A tryptophan set in a loop, with a helix alongside, marks the site that this antibody Fv was designed to cover on an MPN domain-containing protein from Chloroflexota. Nothing here was measured: the structures were computed, and each change in binding reflects how a prediction rated that variant's interface.

Target: MLKISKQVGDRLISHALEESPNECCGLLLGQAGNDYPEITEIREITNIVNSPTRYQMDPQEYVNAWQESERRSLDVIACYHSHTRGANRFSETDRRLALENGWIDFPFVLVVLHDKVNPKILAFNVDSSGKVEEITVELI

Starting design: VH: EVQLQQSGAELVRPGASVKLSCTASGFTLSKRFMHWVKQRPEQGLEWIGRINPGSGYIRYAPKFQDKATITADTSSNTAYLQLSSLTSEDTAVYYCTRMPQTPYHKDDYWGQGTTLTVSS VL: DIQMTQTTSSLSASLGDRVTISCRASQDILMQLNWYQQKPDGTVKLLIYYAFLLYSGVPSRFSGSGSGTDYSLTISNLEQEDIATYFCQQGFSDHITFGGGTKVEIK

Modelled complex:
């Protein structure tokens, strides 16, 4: 289970809608040491690809966010991106890239805008063997 | 305490094969990549390849594709490097290591190295 | 494969000097660049990961910089214990590569 503050949940949806039809991306920060990780802050990161089907975080903004999290004693809990046209699920492409880049045992949050009236926030994990499991998201 | 303990030095003849071992303690081998690195005397570091012990998925550097075989035994928490058809060019120190993959997976563990000497 | 070039193979500097070591990648590696220190006894340790991030326990006199294809490691105040060979390593591709190394010696 992944706990996300309502403020962050609202900001995730707003960021995805603002960048639509391009994919958005960024990092989610909070406290990882609890029984259930709790996300309390968002770091929106520029998608340097400007694409409705791909994302690549600006590498300087990405590193700056990690440095800030250490300075403030926050944990980077998850990364996120949006799907503006695709399926309501973590894609085979998402899975392959996570494995190739070594992003395993680390939560991915997906903001799905297929229906912009009813956007969804989903979360997934990829383990070292390549197995994808959906993580329950609770807005608090 | 996290450690990678490598097998002892080897002295072998040209044309033989050798199998080097690397045993992990303080962490479970199956969860992360394990890498092998070669260093010839007074030379730089050369990446040989890596294994995902959980899936068995392996990558080799092109020059080691026909020289090296990387395996792992998760039950003994041990990774292996086998080198075949040894020549004097295989004389080197061989390291097993865990390297950073992402800022989240920032491992830095190196074995002490195994010296391999191939002499005619 | 991505080639990593450290054009300076060795350098000599005095204690207290500011030392800068350069590394060039054959293509953009999106700051996925690590710096390692190898002491004369063969011990290898990570100093910097993701071009800028200081590894835990590494002295603050070490810093990384760069983006795209050009990267640097800086030692702001050279100490005796910094006598070592320094390697850059890219983690961008599935085939990891190291630079040739830069040996730092005291004058």
């Amino acid at each position: 289970m992944l706990k996300i503050s309502k403020q962050v949940g609202d900001r995730l949806i707003s960021h995805a809608l603002e960048e639509s039809p391009n994919e958005c991306c960024g990092l989610l920060l909070g406290q990882a040491g609890n029984d259930y990780p709790e996300i309390t802050e968002i770091r929106e990161i520029t998608n340097i690809v400007n694409s409705p089907t791909r994302y690549q975080m600006d590498p300087q903004e990405y590193v700056n966010a990690w440095q800030e999290s250490e300075r403030r004693s926050l944990d980077v809990i998850a990364c996120y991106h949006s799907h503006t046209r695709g399926a309501n699920r973590f894609s085979e492409t998402d899975r392959r890239l996570a494995l190739e880049n070594g992003w395993i045992d680390f939560p991915f949050v997906l903001v799905v805008l297929h229906d912009k009236v009813n956007p969804k926030i989903l979360a997934f994990n990829v383990d070292s063997s390549g197995k994808v499991e959906e993580i329950t998201v609770e807005l608090i | 305490e996290v450690q990678l303990q490598q097998s002892g030095a080897e002295l072998v003849r040209p044309g033989a094969s050798v199998k080097l071992s690397c045993t992990a303690s303080g962490f479970t081998l199956s969860k992360r990549f394990m890498h092998w690195v070669k260093q010839r005397p007074e030379q730089g570091l050369e990446w040989i390849g890596r294994i995902n012990p959980g899936s068995g998925y392996i990558r080799y550097a092109p020059k080691f594709q026909d020289k090296a075989t990387i395996t792992a035994d998760t039950s003994s928490n041990t990774a292996y490097l086998q080198l075949s058809s040894l020549t004097s060019e295989d004389t080197a120190v061989y390291y097993c290591t865990r390297m950073p993959q992402t800022p989240y997976h920032k491992d830095d563990y190196w074995g002490q190295g195994t010296t391999l000497t191939v002499s005619s | 494969d991505i080639q990593m070039t450290q054009t300076t193979s060795s350098l000599s500097a005095s204690l207290g000097d500011r030392v800068t070591i350069s590394c060039r990648a054959s293509q953009d590696i999106l700051m996925q660049l690590n710096w390692y220190q190898q002491k004369p006894d063969g011990t290898v340790k990570l100093l910097i990961y993701y071009a800028f991030l200081l590894y835990s326990g590494v002295p603050s006199r070490f810093s990384g910089s760069g983006s795209g294809t050009d990267y640097s490691l800086t030692i702001s105040n050279l100490e005796q214990e910094d006598i070592a060979t320094y390697f850059c390593q890219q983690g961008f591709s599935d085939h990891i590569t190291f630079g040739g190394g830069t040996k730092v010696e005291i004058k």

Numbering is sequential along each chain. Antibody residues carry a VH or VL label, and unlabelled residues belong to the target.

## Round 1: VL 53

VL p.Leu53Met changed a CDR-L2 leucine that rested on Val63 and Gln67 of the target's helix. The variant was a far better predicted binder and became the running best. The methionine kept both contacts and added Trp66, probably because its longer, flexible side chain could reach the ring.

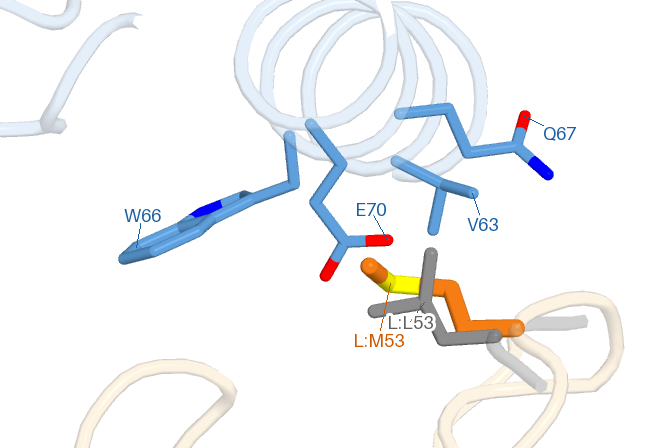
VL p.Leu53Met beside Val63, Trp66 and Gln67, with the old side chain gray, the new one orange and target residues blue. These views use one predicted model apiece and draw its polar contacts as dashes; the text counts only contacts that most of the models share.

## Round 2: VH 102

VH p.Thr102Phe replaced a CDR-H3 threonine that lay against Trp103, the loop tryptophan. This was predicted to diminish binding sharply. No reliable pose emerged, so crowding by the larger ring is only a possible explanation.

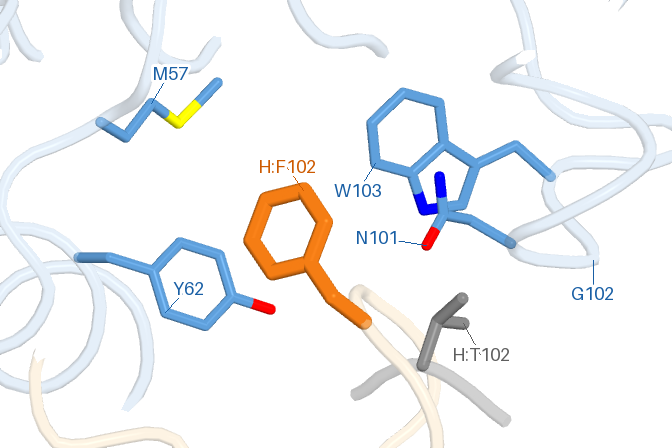
VH p.Thr102Phe near Tyr62, Gly102 and Trp103.

## Round 3: VH 102 and 105

VH p.Thr102Asn + p.His105Pro altered the Trp103 contact and a histidine that hydrogen-bonded to the backbone of Gly102 and Ile104. The pair made a much poorer predicted binder. The asparagine still met Trp103, while the proline lay against Trp66 and VL Met53 lost that contact. Proline cannot donate hydrogen bonds, a plausible cost, though either substitution could have been responsible.

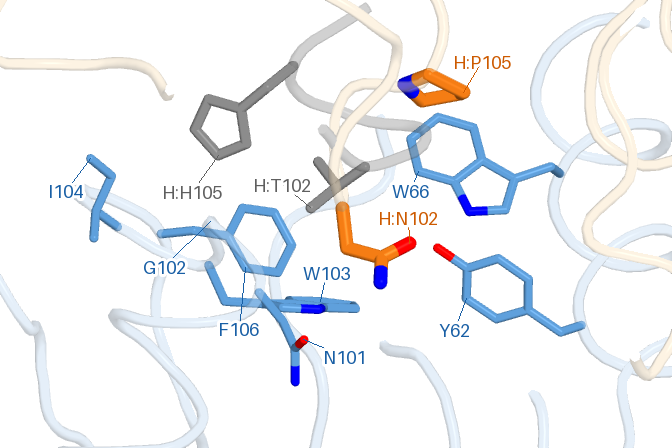
VH p.Thr102Asn + p.His105Pro near Trp66, Gly102, Trp103 and Ile104.

## Round 4: VH 101 and 102

VH p.Gln101Tyr + p.Thr102Val replaced a glutamine bonded to the Gly102 backbone and the threonine on Trp103. Predicted binding was greatly diminished. The complex could not be modelled with confidence, leaving no contacts to explain the loss.

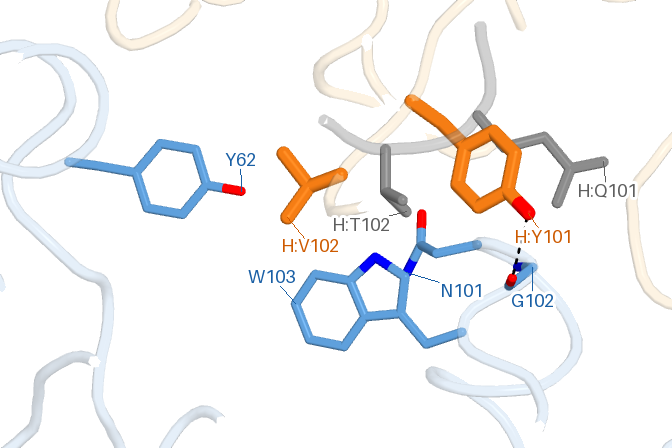
VH p.Gln101Tyr + p.Thr102Val near Asn101, Gly102 and Trp103.

## Round 5: VH 30 and 104

VH p.Ser30Ala + p.Tyr104Thr changed a CDR-H1 serine whose backbone bonded to Ser128 and a CDR-H3 tyrosine touching Trp66, Trp103 and Phe106. The result was a far poorer predicted binder. The alanine only grazed Ser128, and the threonine retained just Phe106. New salt bridges elsewhere did not appear to offset these losses.

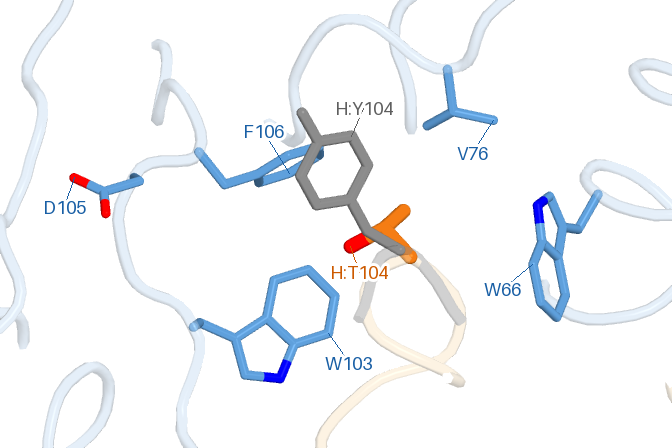
VH p.Tyr104Thr near Trp66, Trp103 and Phe106.

## Round 6: VH 104

VH p.Tyr104Asn changed only the tyrosine among those aromatic rings. It was predicted to diminish binding severely. The asparagine reached Phe106 but neither tryptophan, suggesting that a short polar side chain could not span this greasy patch.

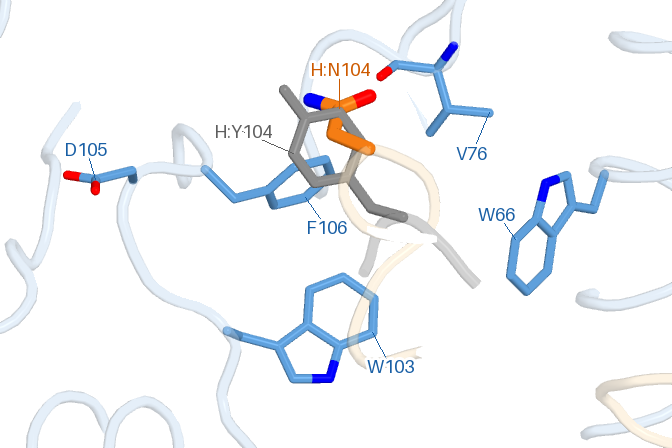
VH p.Tyr104Asn near Trp66, Trp103 and Phe106.

## Round 7: VH 104

VH p.Tyr104Phe removed the hydroxyl from the same ring, which sat against Trp66, Trp103 and Phe106. This variant was a much poorer predicted binder. Phenylalanine kept all of those neighbours and added Val76, so the contacts did not explain the drop. The hydroxyl apparently mattered, although no hydrogen bond from it to the target was evident.

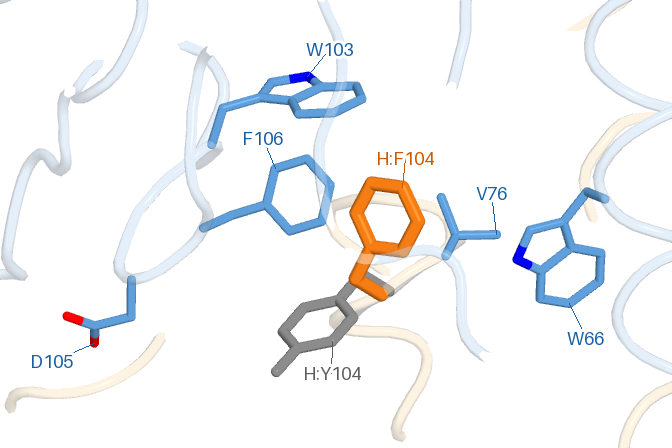
VH p.Tyr104Phe near Trp66, Val76, Trp103 and Phe106.

## Round 8: VH 102 and VL 30

VH p.Thr102Met + VL p.Leu30Met replaced the threonine on Trp103 and a CDR-L1 leucine on Gln56 and Pro59. Together they were predicted to diminish binding greatly. VH Met102 added Tyr62, and VL Met30 traded Gln56 for Ile48. Hydrogen bonds from VH Ser30 to Ser128 and from VH His105 to Ile104 disappeared, perhaps because the longer side chains shifted the fit.

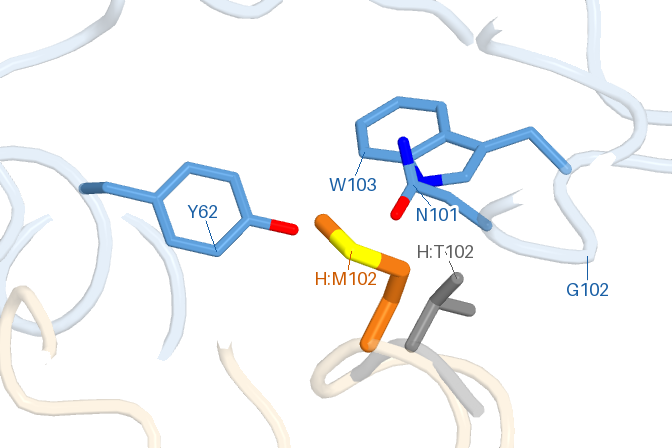
VH p.Thr102Met near Tyr62, Gly102 and Trp103.

## Round 9: VH 54 and VL 52

VH p.Gly54Ala + VL p.Phe52Glu changed a CDR-H2 glycine that skimmed Ser128 and Ser129 and a CDR-L2 phenylalanine resting on Val63. The combination was a far poorer predicted binder, with no dependable pose. The alanine may have strained its loop, or the lost ring may have mattered, but this round could not separate the two.

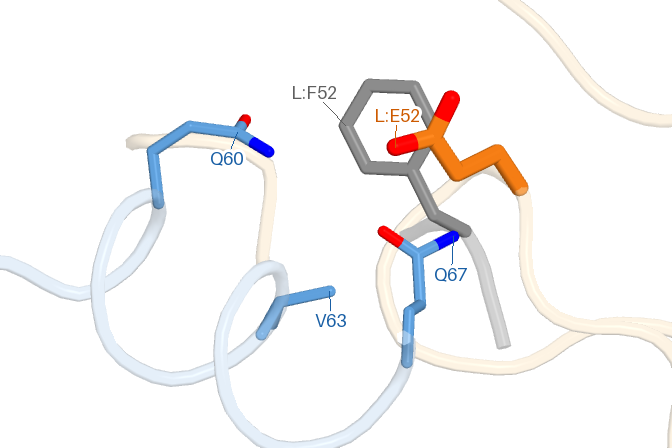
VL p.Phe52Glu near Gln60, Val63 and Gln67.

## Round 10: VH 103

VH p.Pro103Tyr replaced the CDR-H3 proline nestled among Tyr62, Trp66 and Trp103. The substitution was predicted to diminish binding steeply, and the antibody's placement became uncertain. A compact, rigid proline probably both fitted between these rings and shaped the loop in a way tyrosine could not.

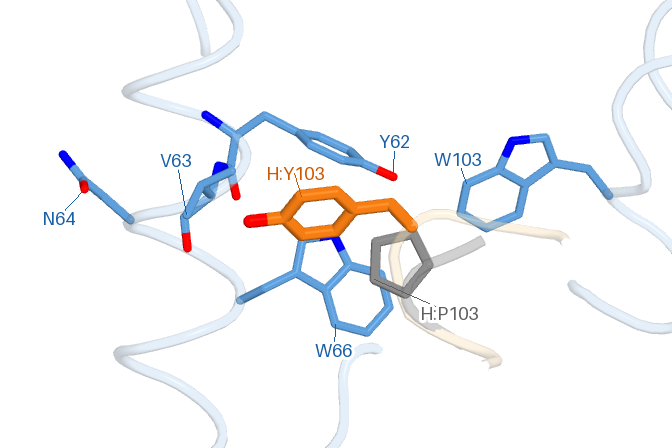
VH p.Pro103Tyr laid onto the earlier design's pose, near Tyr62, Trp66 and Trp103.

## Round 11: VH 57

VH p.Tyr57Leu changed a CDR-H2 tyrosine that leaned on Glu100. It was predicted to boost binding and joined VL Met53 in the running best. The leucine settled against Leu99 instead, and this pairing of aliphatic side chains may have given a snugger fit.

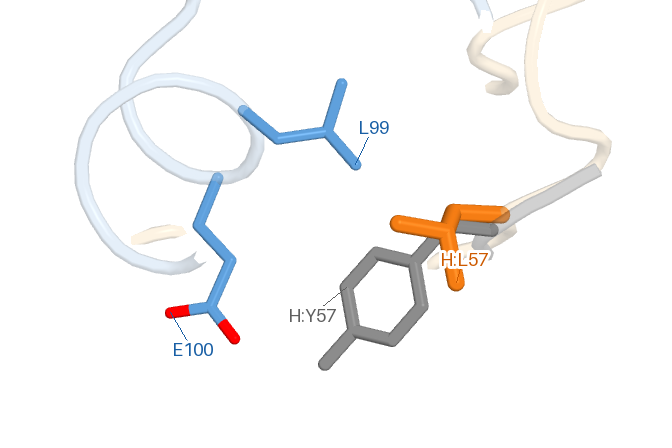
VH p.Tyr57Leu beside Leu99 and Glu100.

## Round 12: VH 102

VH p.Thr102Gly removed the side chain that lay on Trp103. A much poorer predicted binder resulted. Glycine only brushed Asn101, Gly102 and Trp103, while VH Gln101 lost its hydrogen bond and VL Met53 left Trp66. Since phenylalanine had also fared badly, threonine probably offered the size and backbone restraint that this spot needed.

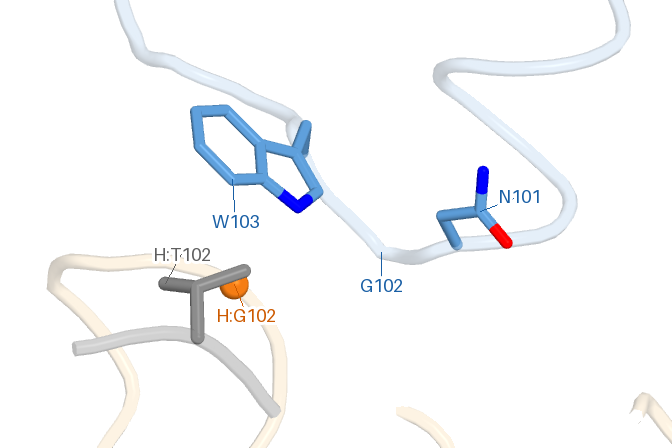
VH p.Thr102Gly near Asn101, Gly102 and Trp103.

## Round 13: VL 53

VL p.Met53His replaced the methionine, which by then touched Trp66 and Gln67. The change was predicted to diminish binding strongly and gave no trustworthy pose. A stiff, polar ring presumably could not follow the helix surface as methionine did.

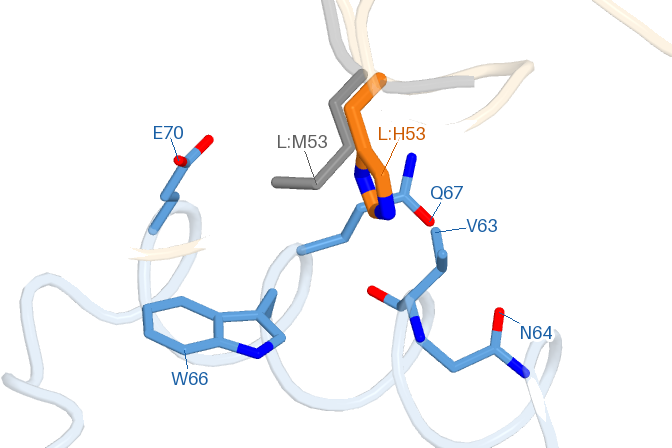
VL p.Met53His laid onto the earlier design's pose, near Val63, Trp66 and Gln67.

## Round 14: VH 52 and 57

VH p.Asn52Tyr + p.Leu57Asn changed a CDR-H2 asparagine bonded to the Ser128 backbone and the leucine on Leu99. This design was a far poorer predicted binder. The tyrosine lay against Ile104 and Ser128, but VH Asn57 made no lasting contact and VH Ser30 lost its bond to Ser128. Giving up the Leu99 contact may have contributed, though neither substitution was tested alone.

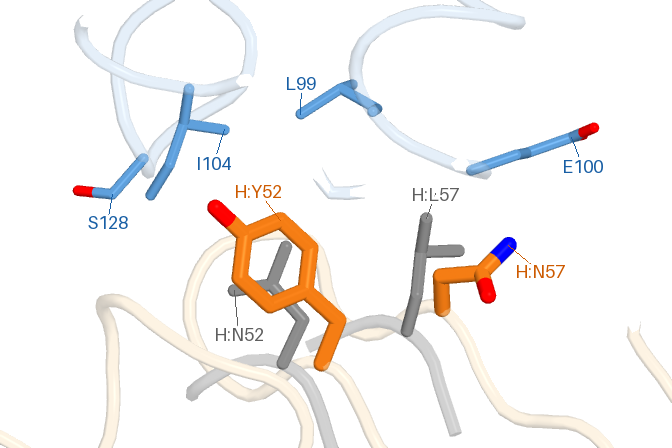
VH p.Asn52Tyr + p.Leu57Asn near Leu99, Glu100, Ile104 and Ser128.

## Round 15: VH 52 and VL 52

VH p.Asn52Leu + VL p.Phe52Glu replaced the asparagine bonded to Ser128 and the phenylalanine on Val63. The pair was predicted to boost binding, and both were carried forward. The leucine met Leu99 and Ile104, and the glutamate hydrogen-bonded to Gln60. Each seemed well matched to its new neighbours, but the credit could not be divided. The glutamate's acceptance here cast suspicion on VH Ala54 in round 9.

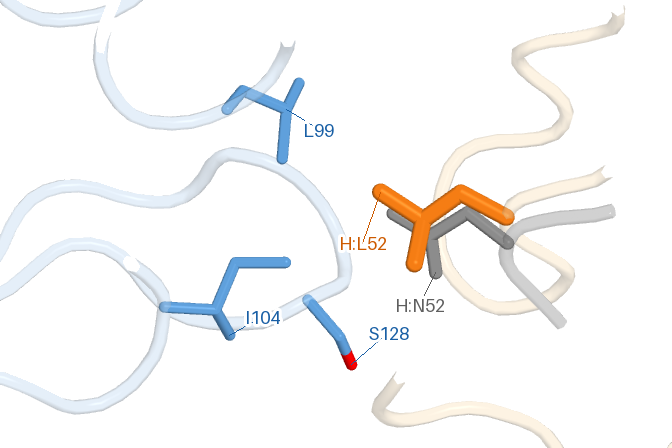
VH p.Asn52Leu beside Leu99, Ile104 and Ser128.

## The final design

The best design overall combined VH p.Asn52Leu + p.Tyr57Leu with VL p.Phe52Glu + p.Leu53Met. It was a far better predicted binder than the starting design, with a confidently modelled interface.

Final design: VH: EVQLQQSGAELVRPGASVKLSCTASGFTLSKRFMHWVKQRPEQGLEWIGRILPGSGLIRYAPKFQDKATITADTSSNTAYLQLSSLTSEDTAVYYCTRMPQTPYHKDDYWGQGTTLTVSS VL: DIQMTQTTSSLSASLGDRVTISCRASQDILMQLNWYQQKPDGTVKLLIYYAEMLYSGVPSRFSGSGSGTDYSLTISNLEQEDIATYFCQQGFSDHITFGGGTKVEIK

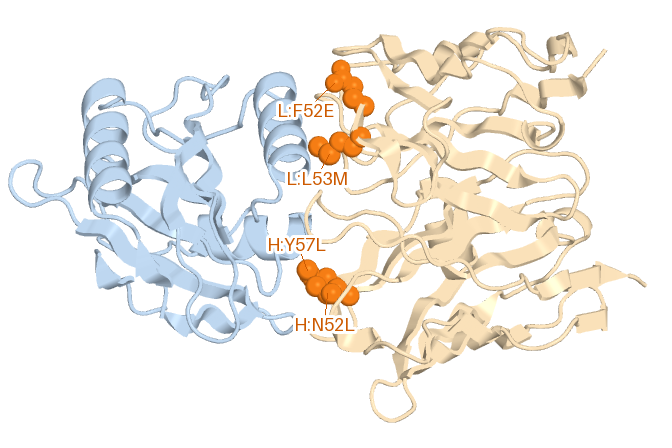
The final complex, with the target pale blue, the antibody pale orange and side chains that differ from the start as orange spheres.

## What this target wants

The predictions favored keeping the CDR-H3 core against the target's aromatic cluster: small, branched VH Thr102 on Trp103, compact VH Pro103 among Tyr62, Trp66 and Trp103, and VH Tyr104, hydroxyl included, on Trp66 and Phe106. VH His105 supplied a hydrogen bond to the Ile104 backbone.

Along the helix, they favored mostly nonpolar contacts, with VL Leu30, VL Met31 and VL Tyr50 covering the stretch around Pro59 and Val63, and flexible VL Met53 reaching Trp66. On the other side, leucine suited VH 57, which ended up against Glu100. Leucine at VH 52, on Leu99 and Ile104, and glutamate at VL 52, bonded to Gln60, were supported only as a pair.

The predictions disfavored resizing VH 102, putting bulk at VH 103, replacing the tyrosine at VH 104 and placing histidine at VL 53. Extra contacts were no guarantee either: a salt bridge from VH Lys106 to Glu70 recurred in much poorer predicted binders and was absent from the final design.